# Designing an antibody against Macrococcus acylphosphatase

The target is acylphosphatase from Macrococcus: MITEHIRVYGRVQGVGFRNATAKLASKFKVTGTVQNVDDFVEVFISGEYDEVKAFSDKVIKGPAPFSKVISYEIKEISFRDFKQFKQI

The starting antibody Fv, numbered sequentially along each chain, is: VH: EVQLVESGGGLVQPGGSLRLSCAASGFTDNNYFIHWVRKAPGKGLEWVARILLSSSIKRYADSVKGRFTISADTSKNTAYLQMNSLRAEDTAVYYCSRLGFENRKELNYWGQGTLVTVSS VL: DIQMTQSPSSLSASVGDRVTITCRASQDITDDLAWYQEKPGKAPKLLIYSADSLESGVPSRFSGSRSGTDFTLTISSLQPEDFATYYCQQDRYIPATFGQGTKVEIK

In silico complex, binder last:
């Protein structure tokens, strides 16, 4: 079980990014959060290594039709136990 | 091999202008942030500004807004800090840095620093 | 702006001592805090990121922890090369503010 902490930059706020990310999460065995913070979208993803990487690889491509991810940061952090995947 | 090299520091009078450069080499793309951080004599570190090299997304510390402009020339992998209306309190060593993660690898690169002295 | 308040501003210690430096954020920054070491004439060096993650190549005597908005850097057994100034920095919100620094001096 691992946790990835992601920041995405670009046209990522006000374009349905969080909602699309939360809907996409239902196709993976992951928990976590997605939240607008300052000028980026923050995503936490917890789960089994392969599930977390598969989901995060899709998130950084921009899950919403009108989103455009220009830059991103992904870091592996100490495991964080979330109950579900939530849009905040 | 990744390198960041600052240049353009020097002595300037109050109210003057100076342009700093941060030349990046060894990177394979330009989709990353370059930061400017300064250290004044006898004081701590201060974050100044950042730019996303590929797209000109820019942010500034309040202490420099309206006086400093960060820019980039992506064909040269170089960021610039145009410093106008300089004040004595802008005297510092200015560092450029690339910090964060790329492809899940921690990136922590700093240049050697360039000295800016604002004095009559 | 988020203020980062470090304590103490300076300390004197001997080789082998356990050293603790604290940093308090003026508002919640989650785990988005880094610790840097600075020596005269050199660029800052990252020690700890995300509050408690050790940077590659940094000795294991360095550790970080978080309790709410209070963050701690610990050096378990101080070595001669650890005499330096230490800074915390939050990077959740712009401007990405540093603490004022803690100078660790030889006793």
């Amino acid at each position: 079980m691992i946790t990835e902490h992601i920041r995405v930059y670009g046209r990522v706020q006000g374009v349905g990014f969080r909602n699309a990310t939360a809907k996409l999460a239902s196709k993976f065995k992951v928990t976590g959060t997605v939240q607008n913070v300052d000028d980026f979208v923050e995503v936490f993803i917890s789960g089994e290594y392969d599930e977390v990487k598969a989901f995060s690889d899709k998130v950084i491509k921009g899950p919403a039709p009108f989103s455009k991810v220009i830059s991103y940061e992904i870091k592996e952090i100490s495991f964080r136990d979330f109950k579900q995947f939530k849009q905040i | 091999e990744v390198q960041l090299v600052e240049s353009g520091g020097g002595l300037v009078q109050p109210g003057g202008s100076l342009r700093l450069s941060c030349a990046a080499s060894g990177f394979t793309d330009n989709n990353y942030f370059i930061h400017w951080v300064r250290k004044a004599p006898g004081k701590g570190l201060e974050w100044v500004a950042r730019i996303l090299l590929s797209s000109s997304i820019k942010r500034y510390a309040d202490s420099v807004k309206g006086r400093f402009t960060i820019s980039a020339d992506t064909s040269k992998n170089t960021a610039y800090l145009q410093m106008n209306s300089l004040r004595a309190e802008d005297t510092a060593v200015y560092y450029c840095s690339r910090l964060g993660f790329e492809n899940r690898k921690e990136l922590n690169y700093w240049g050697q620093g360039t000295l800016v002295t604002v004095s009559s | 702006d988020i203020q980062m308040t470090q304590s103490p501003s300076s300390l004197s210690a001997s080789v082998g001592d356990r050293v603790t430096i604290t940093c308090r954020a003026s508002q919640d920054i989650t785990d988005d805090l880094a610790w840097y070491q600075e020596k005269p004439g050199k660029a800052p060096k990252l020690l700890i990121y995300s509050a408690d993650s050790l940077e590659s190549g940094v000795p294991s005597r360095f550790s970080g922890s978080r309790s709410g908005t209070d963050f701690t850097l610990t050096i378990s057994s101080l070595q001669p090369e650890d005499f330096a100034t230490y800074y915390c920095q939050q990077d959740r919100y712009i401007p990405a503010t540093f603490g004022q620094g803690t100078k660790v001096e030889i006793k």

The structures and binding effects described here, however plausible, are computed predictions rather than measurements.

## 1. What does heavy I57M do in CDR-H2?

Predicted affinity rises, and this candidate becomes the baseline. The isoleucine grazes target I70, while methionine lightly touches target G10 and D39. A flexible, unbranched side chain may fit better here, though such faint contacts explain little.

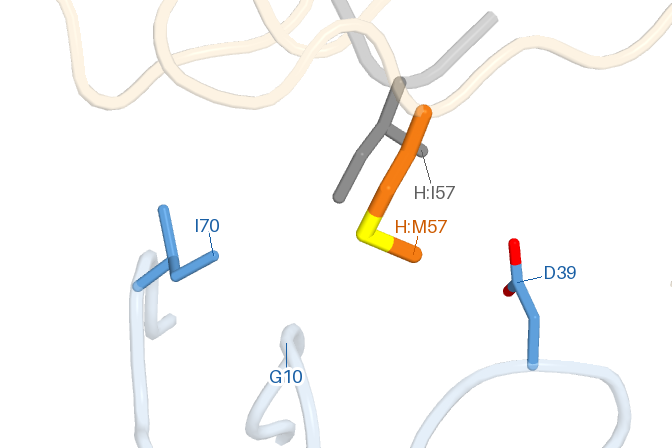
Heavy I57M near target G10, D39 and I70, with the old side chain gray, the new one orange and target residues blue. Only one of the repeated predictions is pictured each time, with dashes for its possible hydrogen bonds; a bond that most other predictions lack is treated as absent in the text.

## 2. How does heavy N103R fare in CDR-H3?

Computed binding holds about level, so the baseline stays. Asparagine hydrogen-bonds to target Y72. Arginine instead forms salt bridges with target E4 and D57 and contacts S56 and I74, but sits near the target's positive K53. Heavy R104 already serves this acidic patch in the baseline and now loses its packing on target I74, so the arginines may be partly redundant.

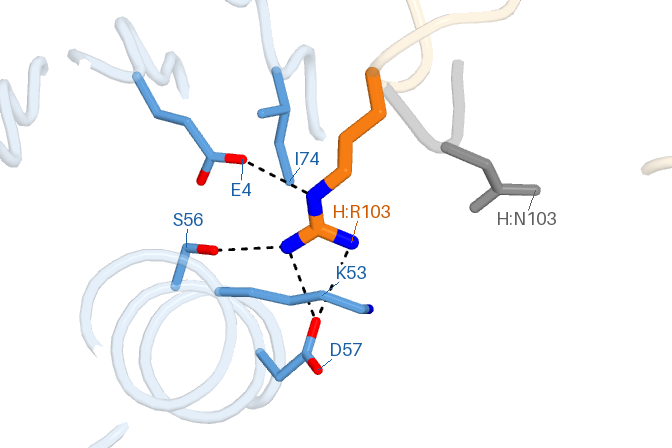
Heavy N103R with target E4, K53, S56, D57 and I74, the old binder overlaid on the new pose.

## 3. What follows from heavy Y32H and R104F with light I94K?

Computed binding goes down sharply. In CDR-H3, F104 packs against target E4, K53 and I74 but cannot make arginine's salt bridges to E4 and D57. In CDR-L3, K94 turns packing on target D38 into a salt bridge, yet approaches the positive target R7. H32 in CDR-H1 only brushes target S71. Leaving the acidic patch without its arginine is a plausible cost, but no mutation is isolated.

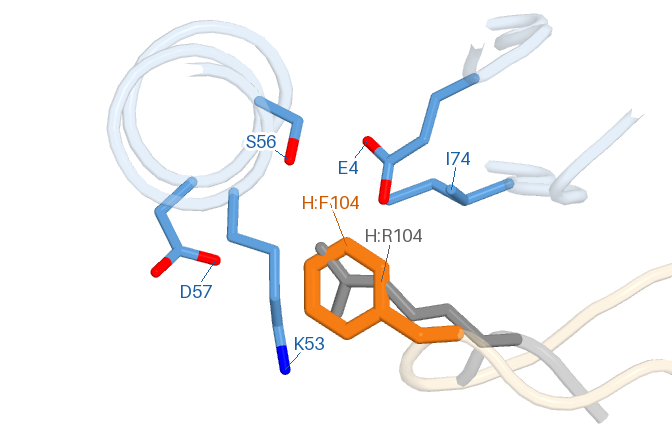
Heavy R104F with target E4, K53, S56, D57 and I74.

## 4. Does heavy S54M in CDR-H2 make a difference?

Predicted affinity hardly moves, and serine stays. It only skims target I70, and methionine finds no lasting partner, so the added hydrophobic surface apparently goes unused.

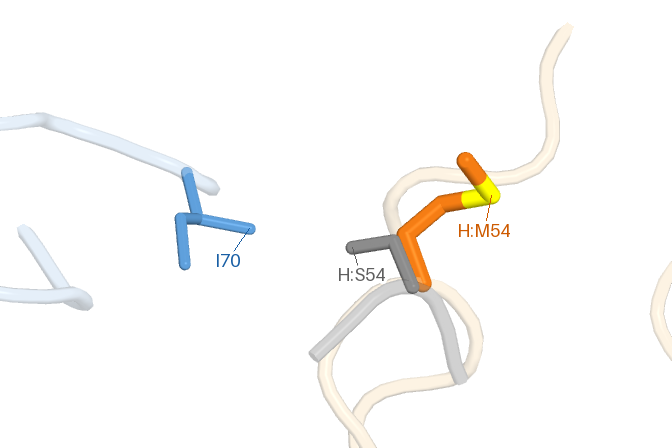
Heavy S54M beside target I70.

## 5. What happens with heavy R59H and F101L plus light R92S?

The candidate is predicted to bind far worse, and it cannot be placed reliably on the target. In the baseline, R59 in CDR-H2 pairs with target D38 and D39, and F101 in CDR-H3 rests on target K75. R92 in CDR-L3 packs against target V37 and pairs with E42. Removing charge and bulk from these scattered anchors together probably takes away too much.

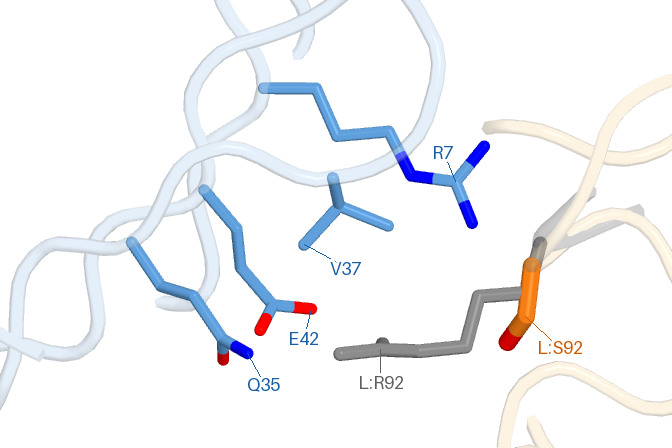
Light R92S with target R7, Q35, V37 and E42, the variant overlaid on the earlier design's pose.

## 6. What about heavy N103R and E106Y with light T30D?

Computed binding goes up, and all three mutations enter the baseline. In CDR-L1, threonine has no steady contact, whereas D30 forms a salt bridge with target R80. Light D31 and D32 also gain salt bridges to target K75. In CDR-H3, R103 replaces asparagine's hydrogen bond to target Y72 with packing there and backbone bonds to Y72 and I74. Position 106 makes no steady contact before or after. Since N103R alone was neutral, the gain likely needs at least one of its companions.

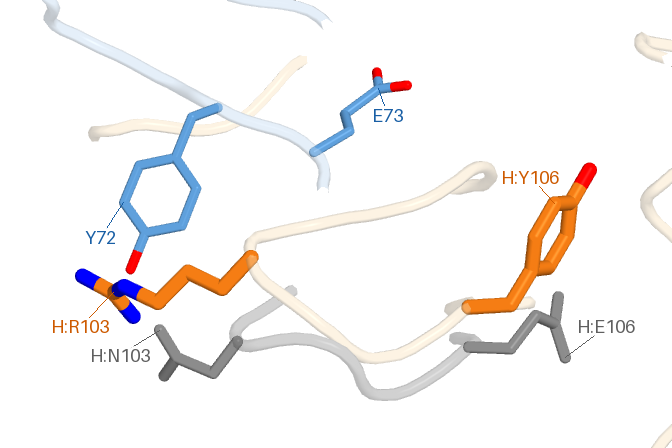
Heavy N103R and E106Y with target Y72 and E73.

## 7. How do heavy F33L, R50Q and F101N fare with light I94L?

Predicted affinity falls steeply, and no dependable pose emerges. The baseline packs F33 (CDR-H1) on target Y9 and F101 (CDR-H3) on target E73 and K75. R50 (CDR-H2) pairs with target D39, and I94 (CDR-L3) contacts target D38. Losing aromatic surfaces along with a positive charge could explain the drop, though the individual costs are unknown.

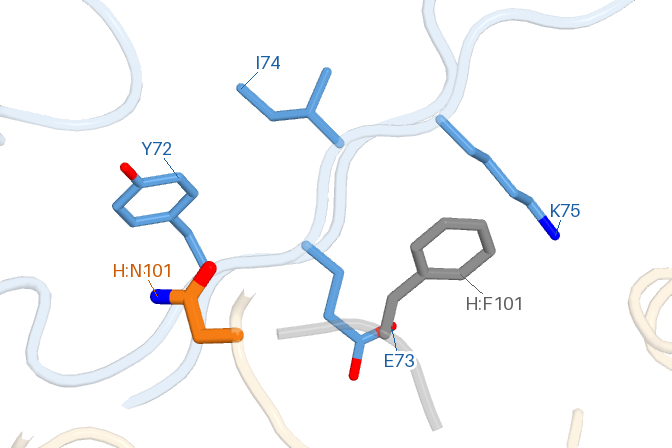
Heavy F101N with target Y72, E73, I74 and K75, the variant overlaid on the earlier design's pose.

## 8. What comes of heavy M57T, E102L and R104L?

This candidate is predicted to bind worse. T57 in CDR-H2 loses methionine's light contacts with target G10 and D39. In CDR-H3, position 102 shifts from grazing target Y72 to grazing I74, while L104 gives up arginine's salt bridge to target E4 and its packing on I74. Heavy R103 turns from target Y72 toward S56 and D57, apparently without making up for the losses.

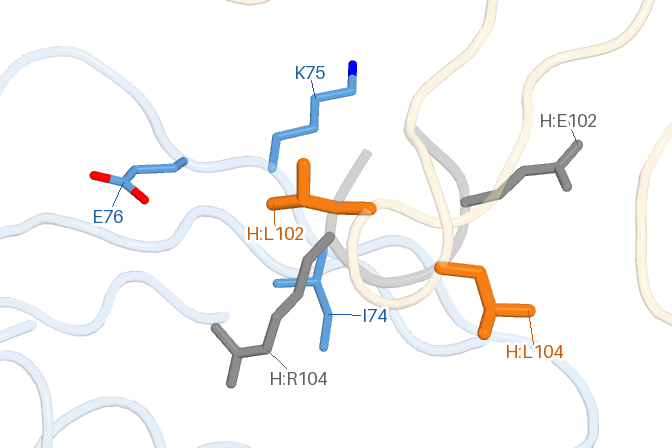
Heavy R104L and E102L with target I74, K75 and E76, the old binder overlaid on the new pose.

## 9. What comes of heavy D29L, G100V, E102L and R104Y?

Predicted affinity rises, and all four are carried forward. Positions 29 (CDR-H1) and 100 (CDR-H3) have no steady target contact before or after, and L102 again trades a faint touch on target Y72 for one on I74. Y104 drops arginine's contacts with target E4 and I74 and just reaches target Y49.

Heavy R103 gives up its backbone bonds but takes over the E4 salt bridge, and heavy N31 gains a backbone hydrogen bond with target S71. R104 thus seems replaceable when R103 can serve the acidic patch, although candidate 8 shows that this does not guarantee a gain.

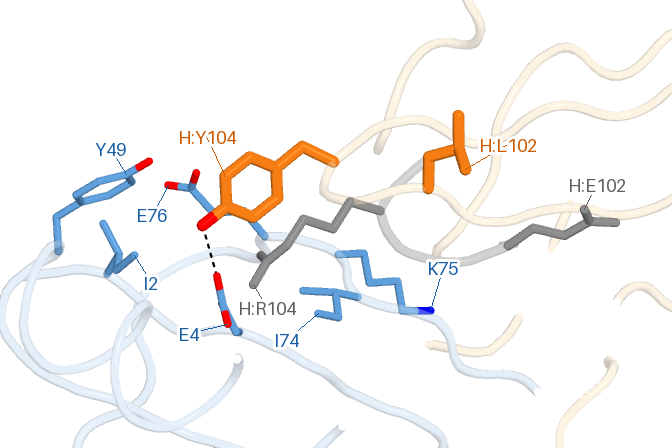
Heavy R104Y and E102L with target I2, E4, Y49, I74, K75 and E76, the old binder overlaid on the new pose.

## 10. How does heavy R59S combine with light D30S, D91I and Y93R?

Computed binding goes down a long way. Heavy S59 loses the salt bridges to target D38 and D39, and light S30 loses target R80 and F44. In CDR-L3, I91 merely brushes target R7, which aspartate held through a salt bridge and a backbone hydrogen bond. R93 packs on target D38 where tyrosine covered V37. The loss of so much charge pairing is the likeliest cause.

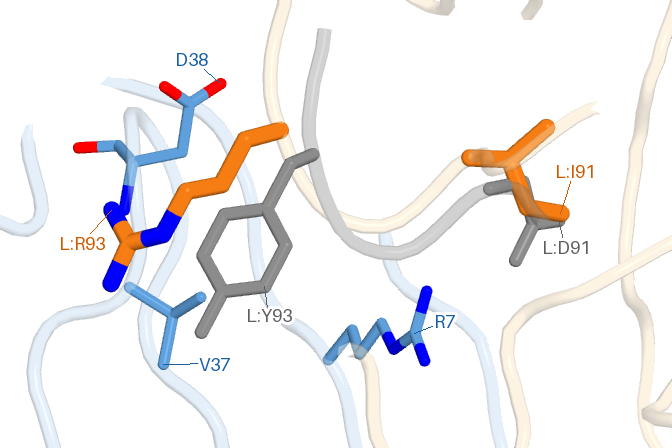
Light Y93R and D91I with target R7, V37 and D38.

## 11. What does heavy M57W do in CDR-H2?

Predicted affinity falls, so methionine stays. In this baseline it packs on target D39. Tryptophan lies against target Y9 and G10 instead, and nearby heavy R59 loses its salt bridge to target D38. The rigid ring may disturb a charge pair worth more than its own packing.

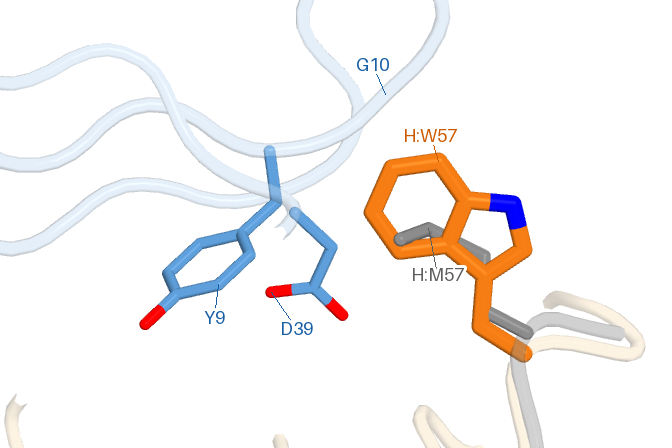
Heavy M57W with target Y9, G10 and D39.

## 12. Where do heavy N31L and F101Y with light D30E lead?

Computed binding is essentially unchanged, and the baseline stands. L31 in CDR-H1 swaps a hydrogen bond with target S71 for packing. Y101 in CDR-H3 keeps target E73 but loses K75. In CDR-L1, E30 retains target F44 and R80, although light D31 loses its own salt bridge to R80. Preserving the ring and the acid may be why the set is tolerated.

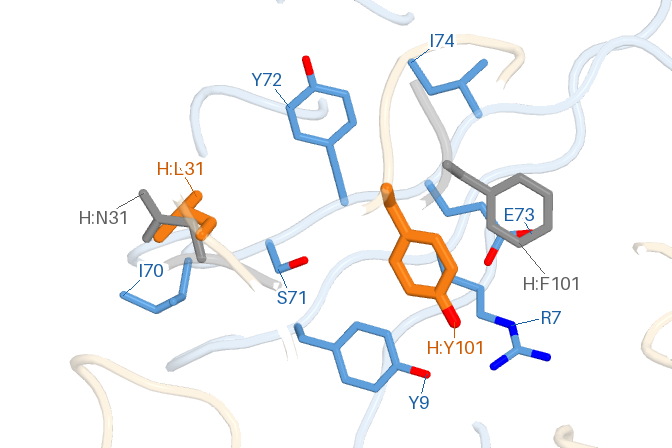
Heavy F101Y and N31L with target R7, Y9, I70, S71, Y72, E73 and I74.

## 13. What is the effect of heavy S54E, S55R and R103K?

The candidate is predicted to bind much worse. In CDR-H2, both serines graze target I70, and their charged replacements find no partner. In CDR-H3, K103 keeps the packing on target I74 but loses arginine's salt bridges to E4 and D57 and its hydrogen bond to S56. Arginine's broad tip can engage several partners at once, which lysine may be unable to match, though the CDR-H2 mutations could also contribute.

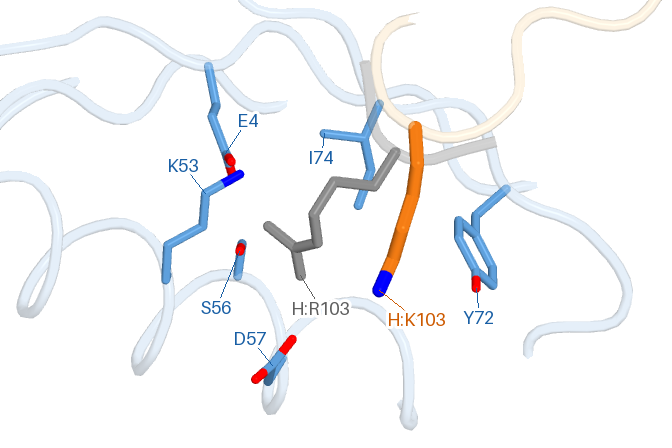
Heavy R103K with target E4, K53, S56, D57, Y72 and I74.

## 14. How does heavy N31W fare with light D30L and D31F?

Predicted affinity falls heavily. In CDR-L1, L30 still packs on target F44 and F31 leans on target R80, but the aspartates' salt bridges to R80 vanish, as does D31's hydrogen bond to target H5. Heavy W31 in CDR-H1 reduces a hydrogen bond with target S71 to a glancing touch. Hydrophobic bulk seems a poor substitute for these polar contacts.

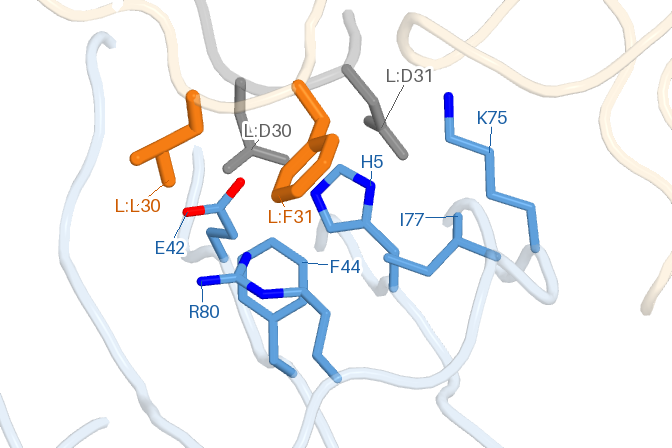
Light D31F and D30L with target H5, E42, F44, K75, I77 and R80.

## 15. Does light E55L in CDR-L2 matter?

Computed binding goes up, and leucine joins the baseline. Neither side chain touches the target steadily, so contacts do not explain the gain. An indirect effect on the antibody's own packing or charge is possible.

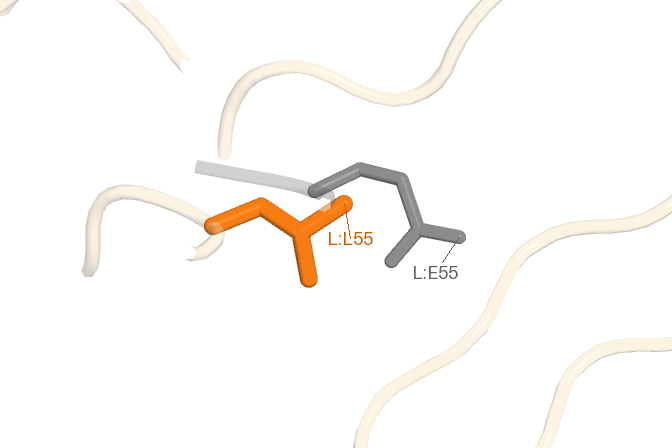
Light E55L, with no target residue close enough to draw.

## 16. Does heavy Y106H in CDR-H3 matter?

Predicted affinity stays about the same, and tyrosine is kept. In this baseline it packs on target K75 and hydrogen-bonds to the backbone of target E76. Histidine preserves only the hydrogen bond, suggesting that the packing adds little.

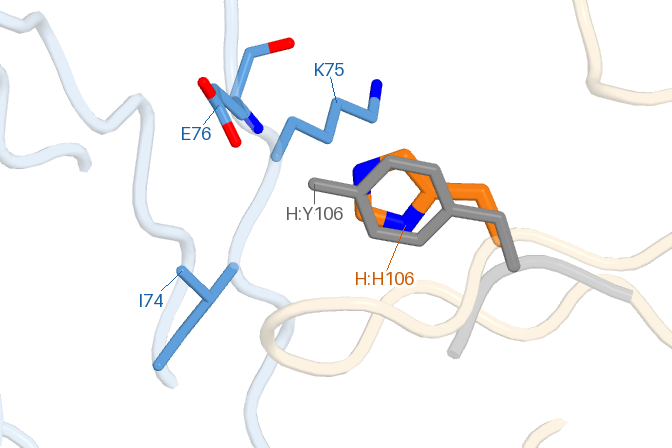
Heavy Y106H with target I74, K75 and E76.

## The final design and what the target favors

Candidate 15 is the best overall, with a confidently modelled interface, and is predicted to bind far better than the start. It carries heavy D29L, I57M, G100V, E102L, N103R, R104Y and E106Y, plus light T30D and E55L.

Its sequence is: VH: EVQLVESGGGLVQPGGSLRLSCAASGFTLNNYFIHWVRKAPGKGLEWVARILLSSSMKRYADSVKGRFTISADTSKNTAYLQMNSLRAEDTAVYYCSRLVFLRYKYLNYWGQGTLVTVSS VL: DIQMTQSPSSLSASVGDRVTITCRASQDIDDDLAWYQEKPGKAPKLLIYSADSLLSGVPSRFSGSRSGTDFTLTISSLQPEDFATYYCQQDRYIPATFGQGTKVEIK

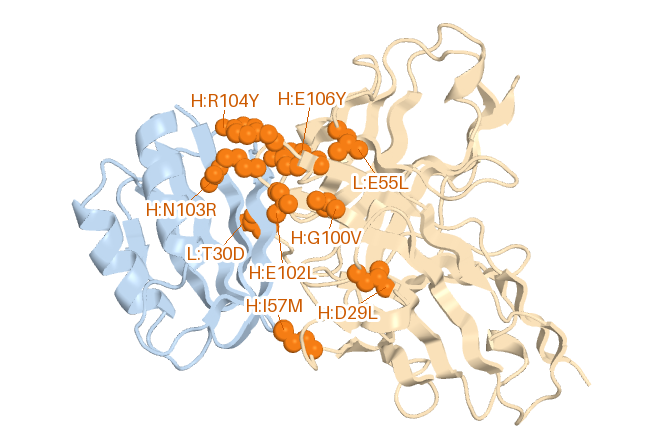
The final complex, with the target pale blue, the binder pale orange and side chains that differ from the start as orange spheres.

The predictions favor matching the target's charges patch by patch. Arginines suit its acids: heavy R50 and R59 at target D38 and D39, heavy R103 at target E4 and D57, and light R92 at target E42. Acids suit its arginines: light D30 and D31 at target R80, and light D32 and D91 at target R7.

Between these patches, the models favor rings, with heavy F33 on target Y9, heavy F101 on target E73 and K75, and light Y93 on target V37. Heavy 57 does best with flexible methionine, and heavy 106 accepts tyrosine or histidine for bonding to the backbone of target E76.

The predictions argue against stripping out salt bridges, trading the CDR-L1 acids for hydrophobic residues, shrinking the aromatic anchors, or placing tryptophan at heavy 57. Lysine at heavy 103 also looks risky. Most of these warnings come from combined mutations, so they apply more firmly to the sets than to any single residue.